# Substitutions in an antibody Fv against ribosomal silencing factor RsfS

The target was ribosomal silencing factor RsfS from Actinomycetota.

Target sequence (residues named without a prefix): MNNQGKSPDLKSLEQRVRPSNPGGEPDPAVIHDRVRRAATIAVDLKADEVKILDMRELVTYTDYLLLCTGRNSRLTKRIAEDIGFKLKEEAGLLPRGTEGTSDGDWILLDFLDFVVHIFTPEAREFYRLDTLWKQAPVEVVS

Starting Fv (heavy chain H:, light chain L:, each numbered sequentially): VH: QVQLVQSGAEVKKPGASVKVSCKAFGYTFTSYAMHWVRQAPGQGLEWVGWINPKGGRTRYAQKFQGRVTMTRDTSISTAYMELSRLRSDDTAVYYCARGFEQYPWVASSWGQGTMVTVSS VL: DIQMTQSPSSVSASVGDRVTIACQASQYTILLLNWYQQRPGKAPQLLIYAENMLQSGVPSRFSGSGSGTDFTLTINSLQPEDFATYYCQQFSPDSLTFGGGTKLEIK

A model of the two together, with the target as the first chain:
Amino acid sequence: MNNQGKSPDLKSLEQRVRPSNPGGEPDPAVIHDRVRRAATIAVDLKADEVKILDMRELVTYTDYLLLCTGRNSRLTKRIAEDIGFKLKEEAGLLPRGTEGTSDGDWILLDFLDFVVHIFTPEAREFYRLDTLWKQAPVEVVS
Amino acid sequence: QVQLVQSGAEVKKPGASVKVSCKAFGYTFTSYAMHWVRQAPGQGLEWVGWINPKGGRTRYAQKFQGRVTMTRDTSISTAYMELSRLRSDDTAVYYCARGFEQYPWVASSWGQGTMVTVSS
Amino acid sequence: DIQMTQSPSSVSASVGDRVTIACQASQYTILLLNWYQQRPGKAPQLLIYAENMLQSGVPSRFSGSGSGTDFTLTINSLQPEDFATYYCQQFSPDSLTFGGGTKLEIK
């Protein structure tokens, strides 16, 4: 039998798996706009398979995942840099954490309310993270 | 039945190299990543790296970068881990473990372990 | 690298007890937390993957929960075969790391 435990109660959620954002919590529509902006930055840099996964009914630690593919590690790094720079410039938004920039085959930007995953094509196929969250509603961005 | 059978125990001097083998049975060898994980006596588990047998692509833990090489021979369904410039703190049981159902980051089936002892 | 802190390092319990083992990441990991069981003298075995998914053949008395930085493994109604060491494991772009382990001993 798979573990089908219930979501934590409201007091557990107030104790937060997810840290509070500086300056208060943004509206849900603002969060979606931010992840879509990151997606369009990726598309503008010629990323492939750009998808936003809606995680709000599945997990509590983030609202959205952005998955995208850059054709090589130089492009994945550029996509990460541009997303980081433009979200900082446009919205004052900084990632809490960044991983994978040395190799560039899989880069993660953790913006708390959404998380960006940038892969090379081989890494996208190898890690198969899409299949872990196949129940999430998907918005394809092109 | 999935089975991973590892080579026998090794005793090495500091500065030498060791190459441990892991022969796979009961599944399509090239369809699953192979992890290498070590455990020093009385200690916890430490990931060494992995290899994707399809194509031979590897990833190593930063601690082992430059000293470890992982290879495979698909014709005999065998993975290898070679660790060079051995030190006494490399003494450990070395496990191979198969990646889980196309999720290479999960180690599902484990070999019996190979004890590598590094002593003067 | 993400550090995984497991607590307690050891616990004594009796058959029939409920035991909870904690694992905490040093930063948010939104990827996979897995749990392994290692009986004395044996290789580890996968117990739970992706926080709360039981591996085939694992009894329903085992459950996993948590997300972000805080994860738990719970064993309801301990059985004699459950006395072992338990490890959590995270996976991220920079690292794959195990917790330090929790040894579960019979009281």

All structures and binding outcomes here were predicted by a model, and none was measured.

## 1. Asparagine at L:94

The first candidate had asparagine in place of L:Asp94, a CDR-L3 residue that lay against the like-charged Glu99 and hydrogen-bonded to the Gly100 backbone. Computed binding went down, so the starting Fv remained the working design. The asparagine formed a hydrogen bond to Glu99, but the Gly100 bond disappeared, as did one between L:Ser92 and Glu99. Those losses probably outweighed any relief from charge repulsion.

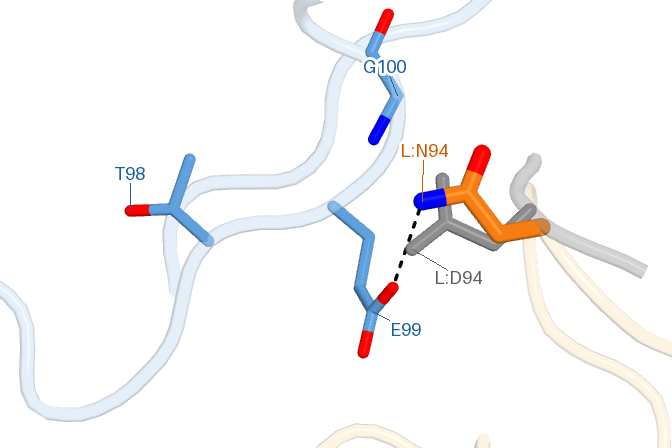
Asparagine (orange) in place of L:Asp94 (gray), with target residues Thr98, Glu99 and Gly100 in blue. Each close-up shows one of several predicted models, with close polar atoms joined by dashes; the description keeps to bonds found in a majority of the models.

## 2. Phenylalanine at L:92

Next came phenylalanine in place of L:Ser92, the serine hydrogen-bonded to Glu99. Computed binding fell, and the serine stayed. The ring rested against Glu99 in a shifted pose, while L:Leu31 lost its contact with His117 and L:Leu32 its contact with Leu132. A bulky nonpolar ring was probably a poor partner for the carboxylate.

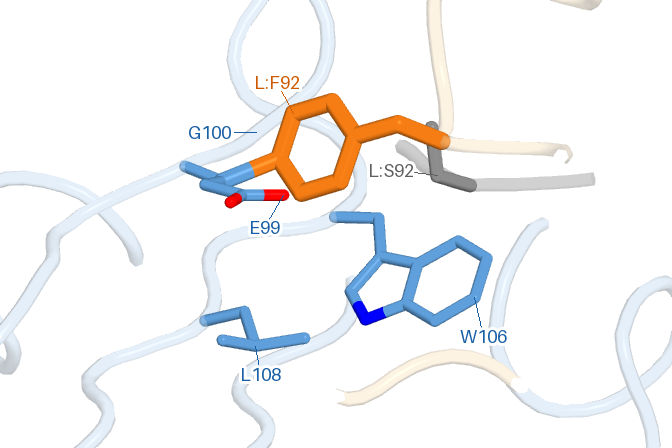
Phenylalanine in place of L:Ser92, with the target's Glu99, Gly100, Trp106 and Leu108.

## 3. Isoleucine at L:32 and valine at L:93

This candidate combined isoleucine in place of L:Leu32, which touched Leu132, with valine in place of L:Pro93, which lay against Glu99, Trp106 and Leu108. Computed binding went up, and both substitutions entered the working design.

The valine kept the proline's partners, whereas the isoleucine only grazed Leu132. The pose shifted, giving H:Lys54 a salt bridge to Glu125 and bringing L:Ile30 against Asp110. In exchange, H:Arg59 lost its hydrogen bond to Tyr127, H:Trp105 left Leu129, and L:Leu31 left Trp106. The new seating may explain the gain, but neither substitution could be credited alone.

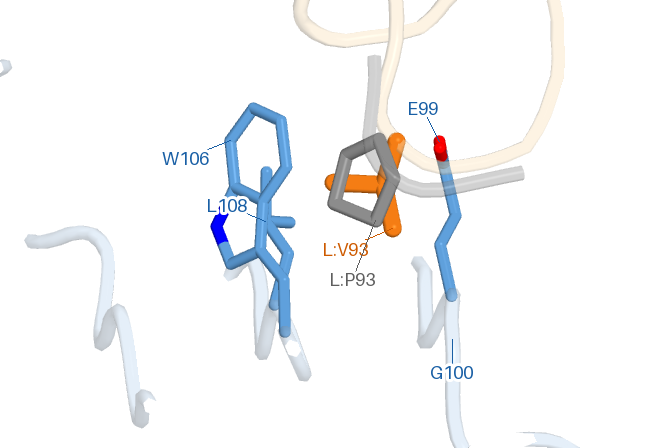
Valine in place of L:Pro93, with the target's Glu99, Gly100, Trp106 and Leu108.

## 4. Glutamine at L:54

Glutamine went in place of L:Leu54, a CDR-L2 residue with no persistent target contact. Computed binding held about level, and the leucine was kept. The glutamine merely brushed Asn3, apparently too lightly to matter.

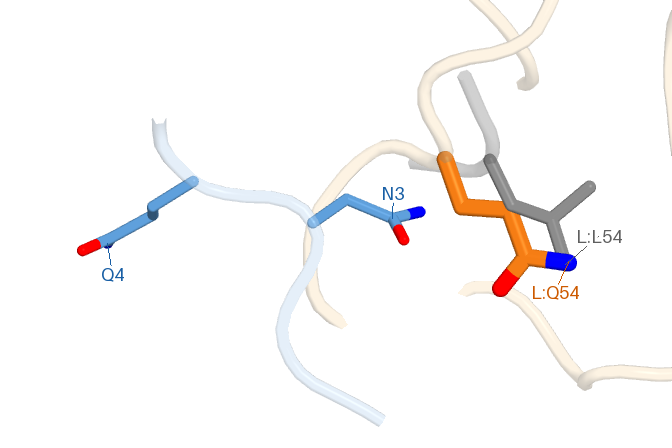
Glutamine in place of L:Leu54, with the target's Asn3 and Gln4.

## 5. Valine at H:57 and arginine at L:92

Valine in place of H:Arg57, which was salt-bridged to Asp105, came with arginine in place of L:Ser92, by now only just reaching Glu99. Computed binding was essentially unchanged, and neither was adopted. The valine made no lasting contact, but the new arginine paired with Glu99. H:Trp105 regained Leu129, and L:Asp94 lay near Asp103 instead of Glu99. One salt bridge may simply have compensated for the other.

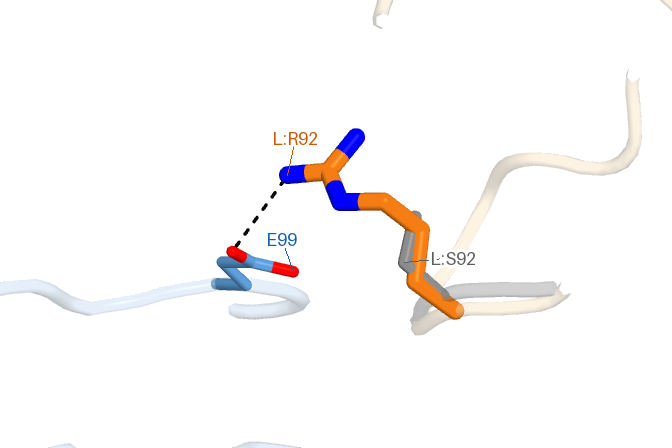
Arginine in place of L:Ser92, with the target's Glu99.

## 6. Isoleucine at L:91

Isoleucine was put in place of L:Phe91, whose ring sat against Trp106 and Tyr127. Computed binding dropped sharply, and the candidate was set aside. The isoleucine held neither partner. H:Pro104 moved from Tyr127 to Arg128, H:Asn52 left Phe126, and the H:Lys54 salt bridge broke, although H:Trp105 gained packing against Tyr127. A shorter, branched side chain apparently could not span the two target rings.

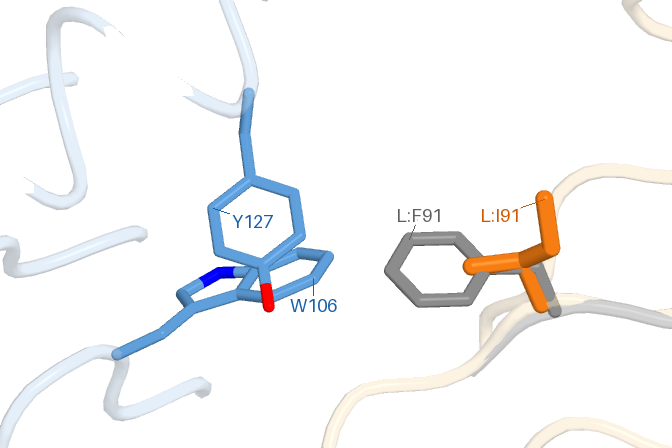
Isoleucine in place of L:Phe91, with the target's Trp106 and Tyr127.

## 7. Alanine at L:91

Alanine in place of L:Phe91 altered the same contact with Trp106 and Tyr127. Computed binding again went far down, and the phenylalanine stayed. The model could not place this Fv reliably, so there were no new contacts to read. Together, the two candidates suggested a need for a large aromatic surface here.

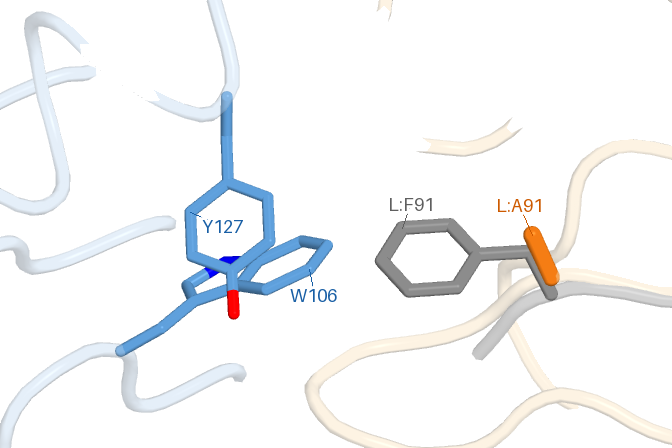
Alanine in place of L:Phe91, overlaid on the earlier design's pose, with the target's Trp106 and Tyr127.

## 8. Phenylalanine at L:56

This candidate carried phenylalanine in place of L:Ser56, which had no regular partner on the target. Computed binding hardly moved, leaving the working design as it was. The ring found no partner either, presumably because it lay outside the contact area.

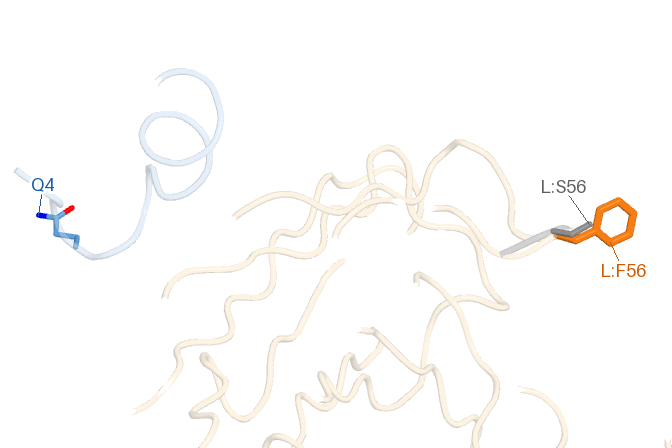
Phenylalanine in place of L:Ser56, with the target's Gln4.

## 9. Phenylalanine at H:103 and methionine at L:32

Phenylalanine in place of H:Tyr103, a CDR-H3 residue resting on Thr131 and Leu132, was paired with methionine in place of L:Ile32, which skimmed Leu132. Computed binding went down, and both were discarded.

In a shifted pose, the phenylalanine lay against Arg128 and Thr131, and the methionine brushed Arg16 and Leu132. L:Leu31 recovered Trp106 and L:Asp94 gained a backbone hydrogen bond with Glu99, but L:Ile30 came away from Tyr61, Leu108 and Asp110. That lost packing was a plausible cost, though it could not be assigned to either substitution.

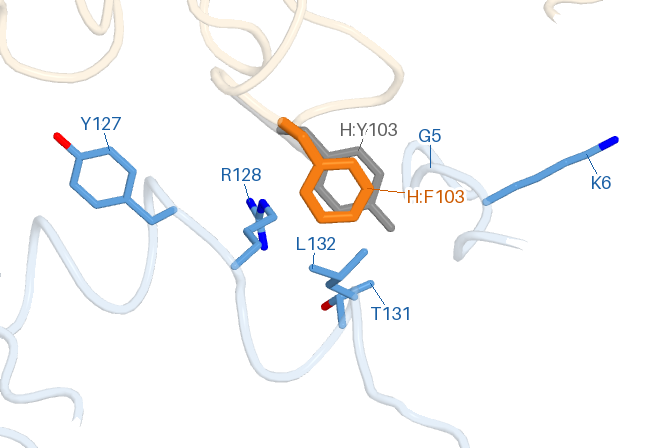
Phenylalanine in place of H:Tyr103, with target residues including Tyr127, Arg128, Thr131 and Leu132.

## 10. Lysine at L:28

Lysine was tried in place of L:Tyr28, the CDR-L1 residue lying against Pro19. Computed binding fell steeply, and the tyrosine was retained. No dependable pose emerged. Aromatic rings pack well against proline, and a flexible, charged chain probably could not supply the same flat surface.

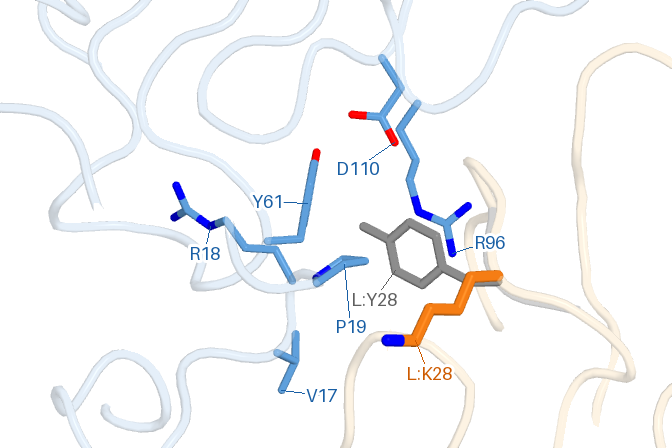
Lysine in place of L:Tyr28, overlaid on the earlier design's pose, with target residues including Arg18, Pro19, Arg96 and Asp110.

## 11. Phenylalanine at L:54

Phenylalanine went in place of L:Leu54, which still had no stable hold on the target. Computed binding rose, and this candidate became the working design. The ring packed against Lys6, near the target's N terminus. It likely offered that segment a broader surface than either leucine or glutamine had.

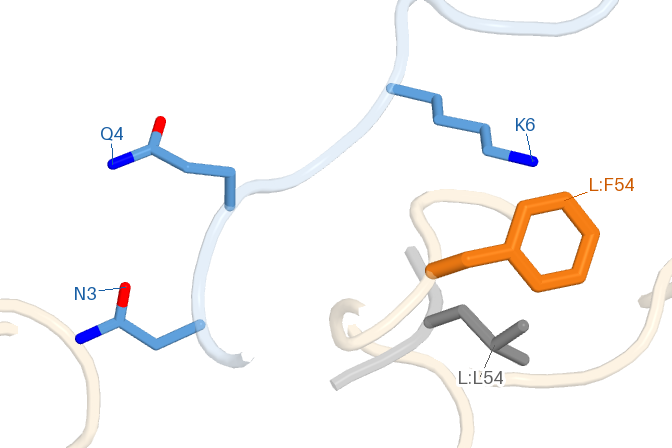
Phenylalanine in place of L:Leu54, with the target's Asn3, Gln4 and Lys6.

## 12. Tryptophan at L:93

The next substitution was tryptophan in place of L:Val93, which contacted Glu99, Trp106 and Leu108. Computed binding went down by a wide margin, so the valine stayed. The predicted pose was too uncertain to interpret, but a site that accepted proline and valine may have had no room for an indole.

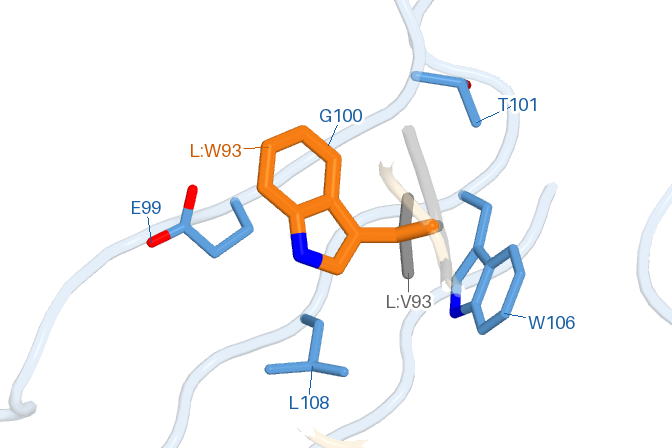
Tryptophan in place of L:Val93, with target residues including Glu99, Trp106 and Leu108.

## 13. Arginine at L:53

Arginine was put in place of L:Met53, a CDR-L2 residue touching Leu132 and Trp133. Computed binding went up, and the substitution was carried forward. The arginine gave up Trp133 but stayed against Leu132 and hydrogen-bonded to its backbone. Its aliphatic stem probably preserved some of the methionine's packing while its guanidinium added a polar anchor.

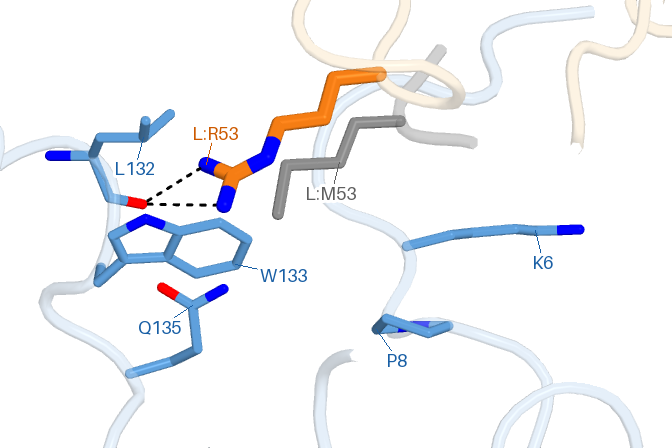
Arginine in place of L:Met53, with target residues including Leu132, Trp133 and Gln135.

## 14. Glutamine at L:56

This candidate had glutamine in place of L:Ser56, which now lightly touched Gln4. Computed binding stayed about the same, and the serine was kept. Like phenylalanine before it, the glutamine made no sustained contact, consistent with a peripheral position.

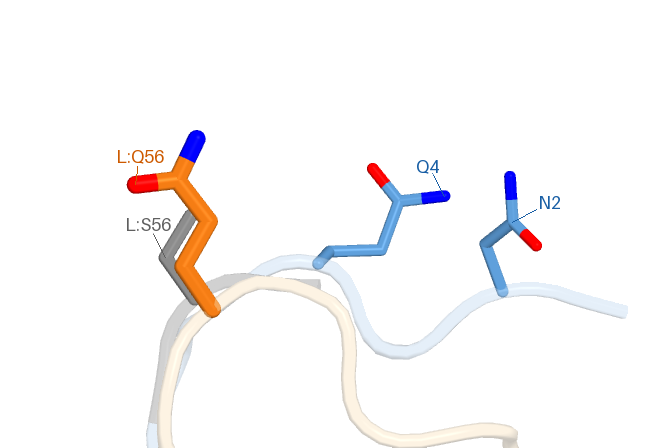
Glutamine in place of L:Ser56, with the target's Asn2 and Gln4.

## 15. Methionine at H:105 and tryptophan at L:53

Methionine in place of H:Trp105 accompanied tryptophan in place of L:Arg53. Both old residues lay against Leu132, with H:Trp105 hydrogen-bonded to the Tyr127 backbone and L:Arg53 to that of Leu132. Computed binding dropped a long way, and the pair was rejected.

The methionine only grazed Tyr127 and Leu129, while the new tryptophan lay along Asn3 and Gly5 through Pro8. As the pose shifted, H:Gln102 lost Arg128, and H:Tyr103 lost Arg128 and Thr131. Contacts gained by H:Arg59, L:Tyr28 and L:Leu31 evidently did not compensate. Losing both backbone bonds probably mattered, but each substitution's share remained unknown.

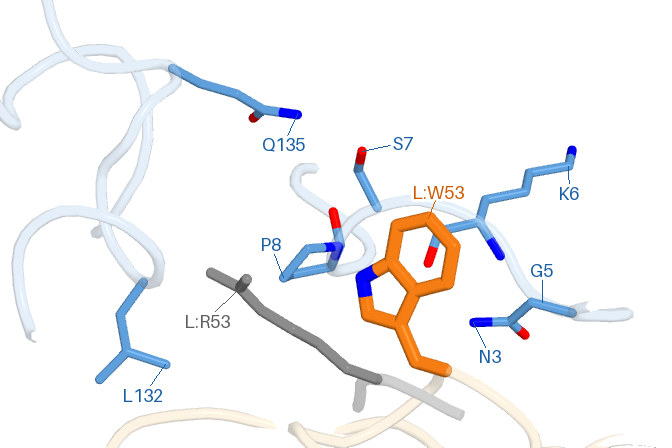
Tryptophan in place of L:Arg53, with target residues including Asn3, Lys6, Pro8 and Leu132.

## 16. Valine at H:104

Valine went in place of H:Pro104, which sat against Phe126 and Tyr127. Computed binding went down heavily, and the proline was retained. The Fv adopted a different pose, with the valine against Glu57, Leu58 and Val59 and its main chain hydrogen-bonded to that of Leu58. H:Tyr103 left Arg128, and the hydrogen bonds from H:Trp105 to Tyr127 and from L:Thr29 to Glu99 vanished. Proline's rigidity may have held CDR-H3 in a shape that fitted the target helix.

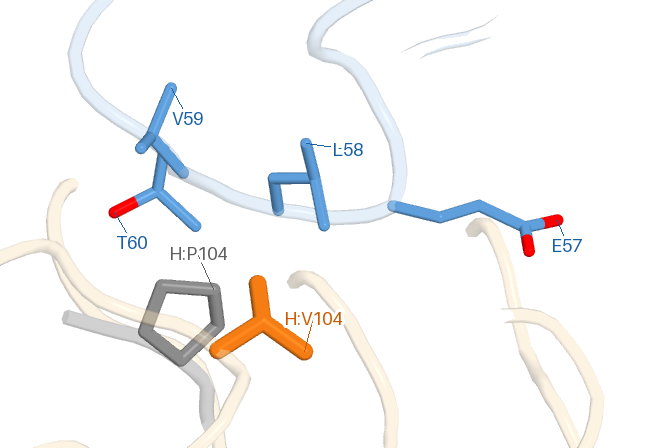
Valine in place of H:Pro104, with the old binder overlaid on the new pose and the target's Glu57, Leu58, Val59 and Thr60.

## The final design and what the predictions favored

The best design was candidate 13, whose computed binding was far above that of the starting Fv. It carried L:Ile32, L:Arg53, L:Phe54 and L:Val93, and its interface was predicted with confidence.

Final sequence: VH: QVQLVQSGAEVKKPGASVKVSCKAFGYTFTSYAMHWVRQAPGQGLEWVGWINPKGGRTRYAQKFQGRVTMTRDTSISTAYMELSRLRSDDTAVYYCARGFEQYPWVASSWGQGTMVTVSS VL: DIQMTQSPSSVSASVGDRVTIACQASQYTILILNWYQQRPGKAPQLLIYAENRFQSGVPSRFSGSGSGTDFTLTINSLQPEDFATYYCQQFSVDSLTFGGGTKLEIK

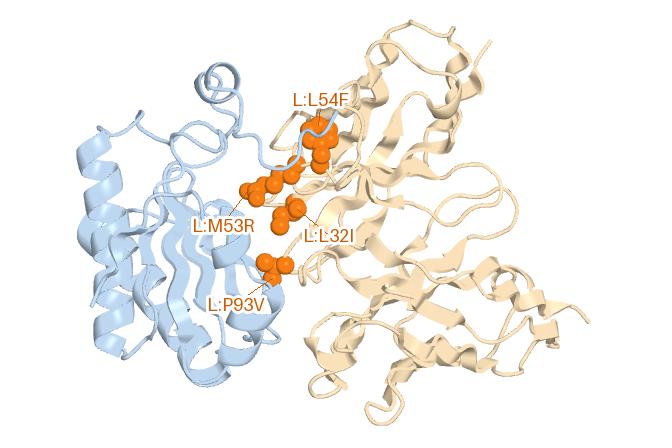
The whole final complex, with the target in pale blue, the binder in pale orange and the side chains that differ from the start as orange spheres.

The predictions favored ring-shaped side chains against the target's Trp106, Phe126 and Tyr127. The clearest cases were phenylalanine at L:91 and proline at H:104, with H:Trp50 packing alongside but never varied. Tyrosine at L:28 was strongly preferred to lysine beside Pro19. H:Tyr103 and H:Trp105 covered the stretch from Tyr127 to Leu132, and L:Ile30 met Tyr61, Leu108, Asp110 and Val115, though the evidence for their importance came only from paired substitutions.

Around that core, the model preferred a compact nonpolar residue at L:93, arginine at L:53 to reach the Leu132 backbone, and an aromatic ring at L:54 against the N-terminal segment, where it finally touched Asn3. Aspartate at L:94 did better than asparagine despite the nearby Glu99, and L:56 made little difference. The predictions argued against removing the core rings, putting bulky aromatics at L:92 or L:93, and giving up hydrogen bonds to the backbone of Gly100, Tyr127 or Leu132.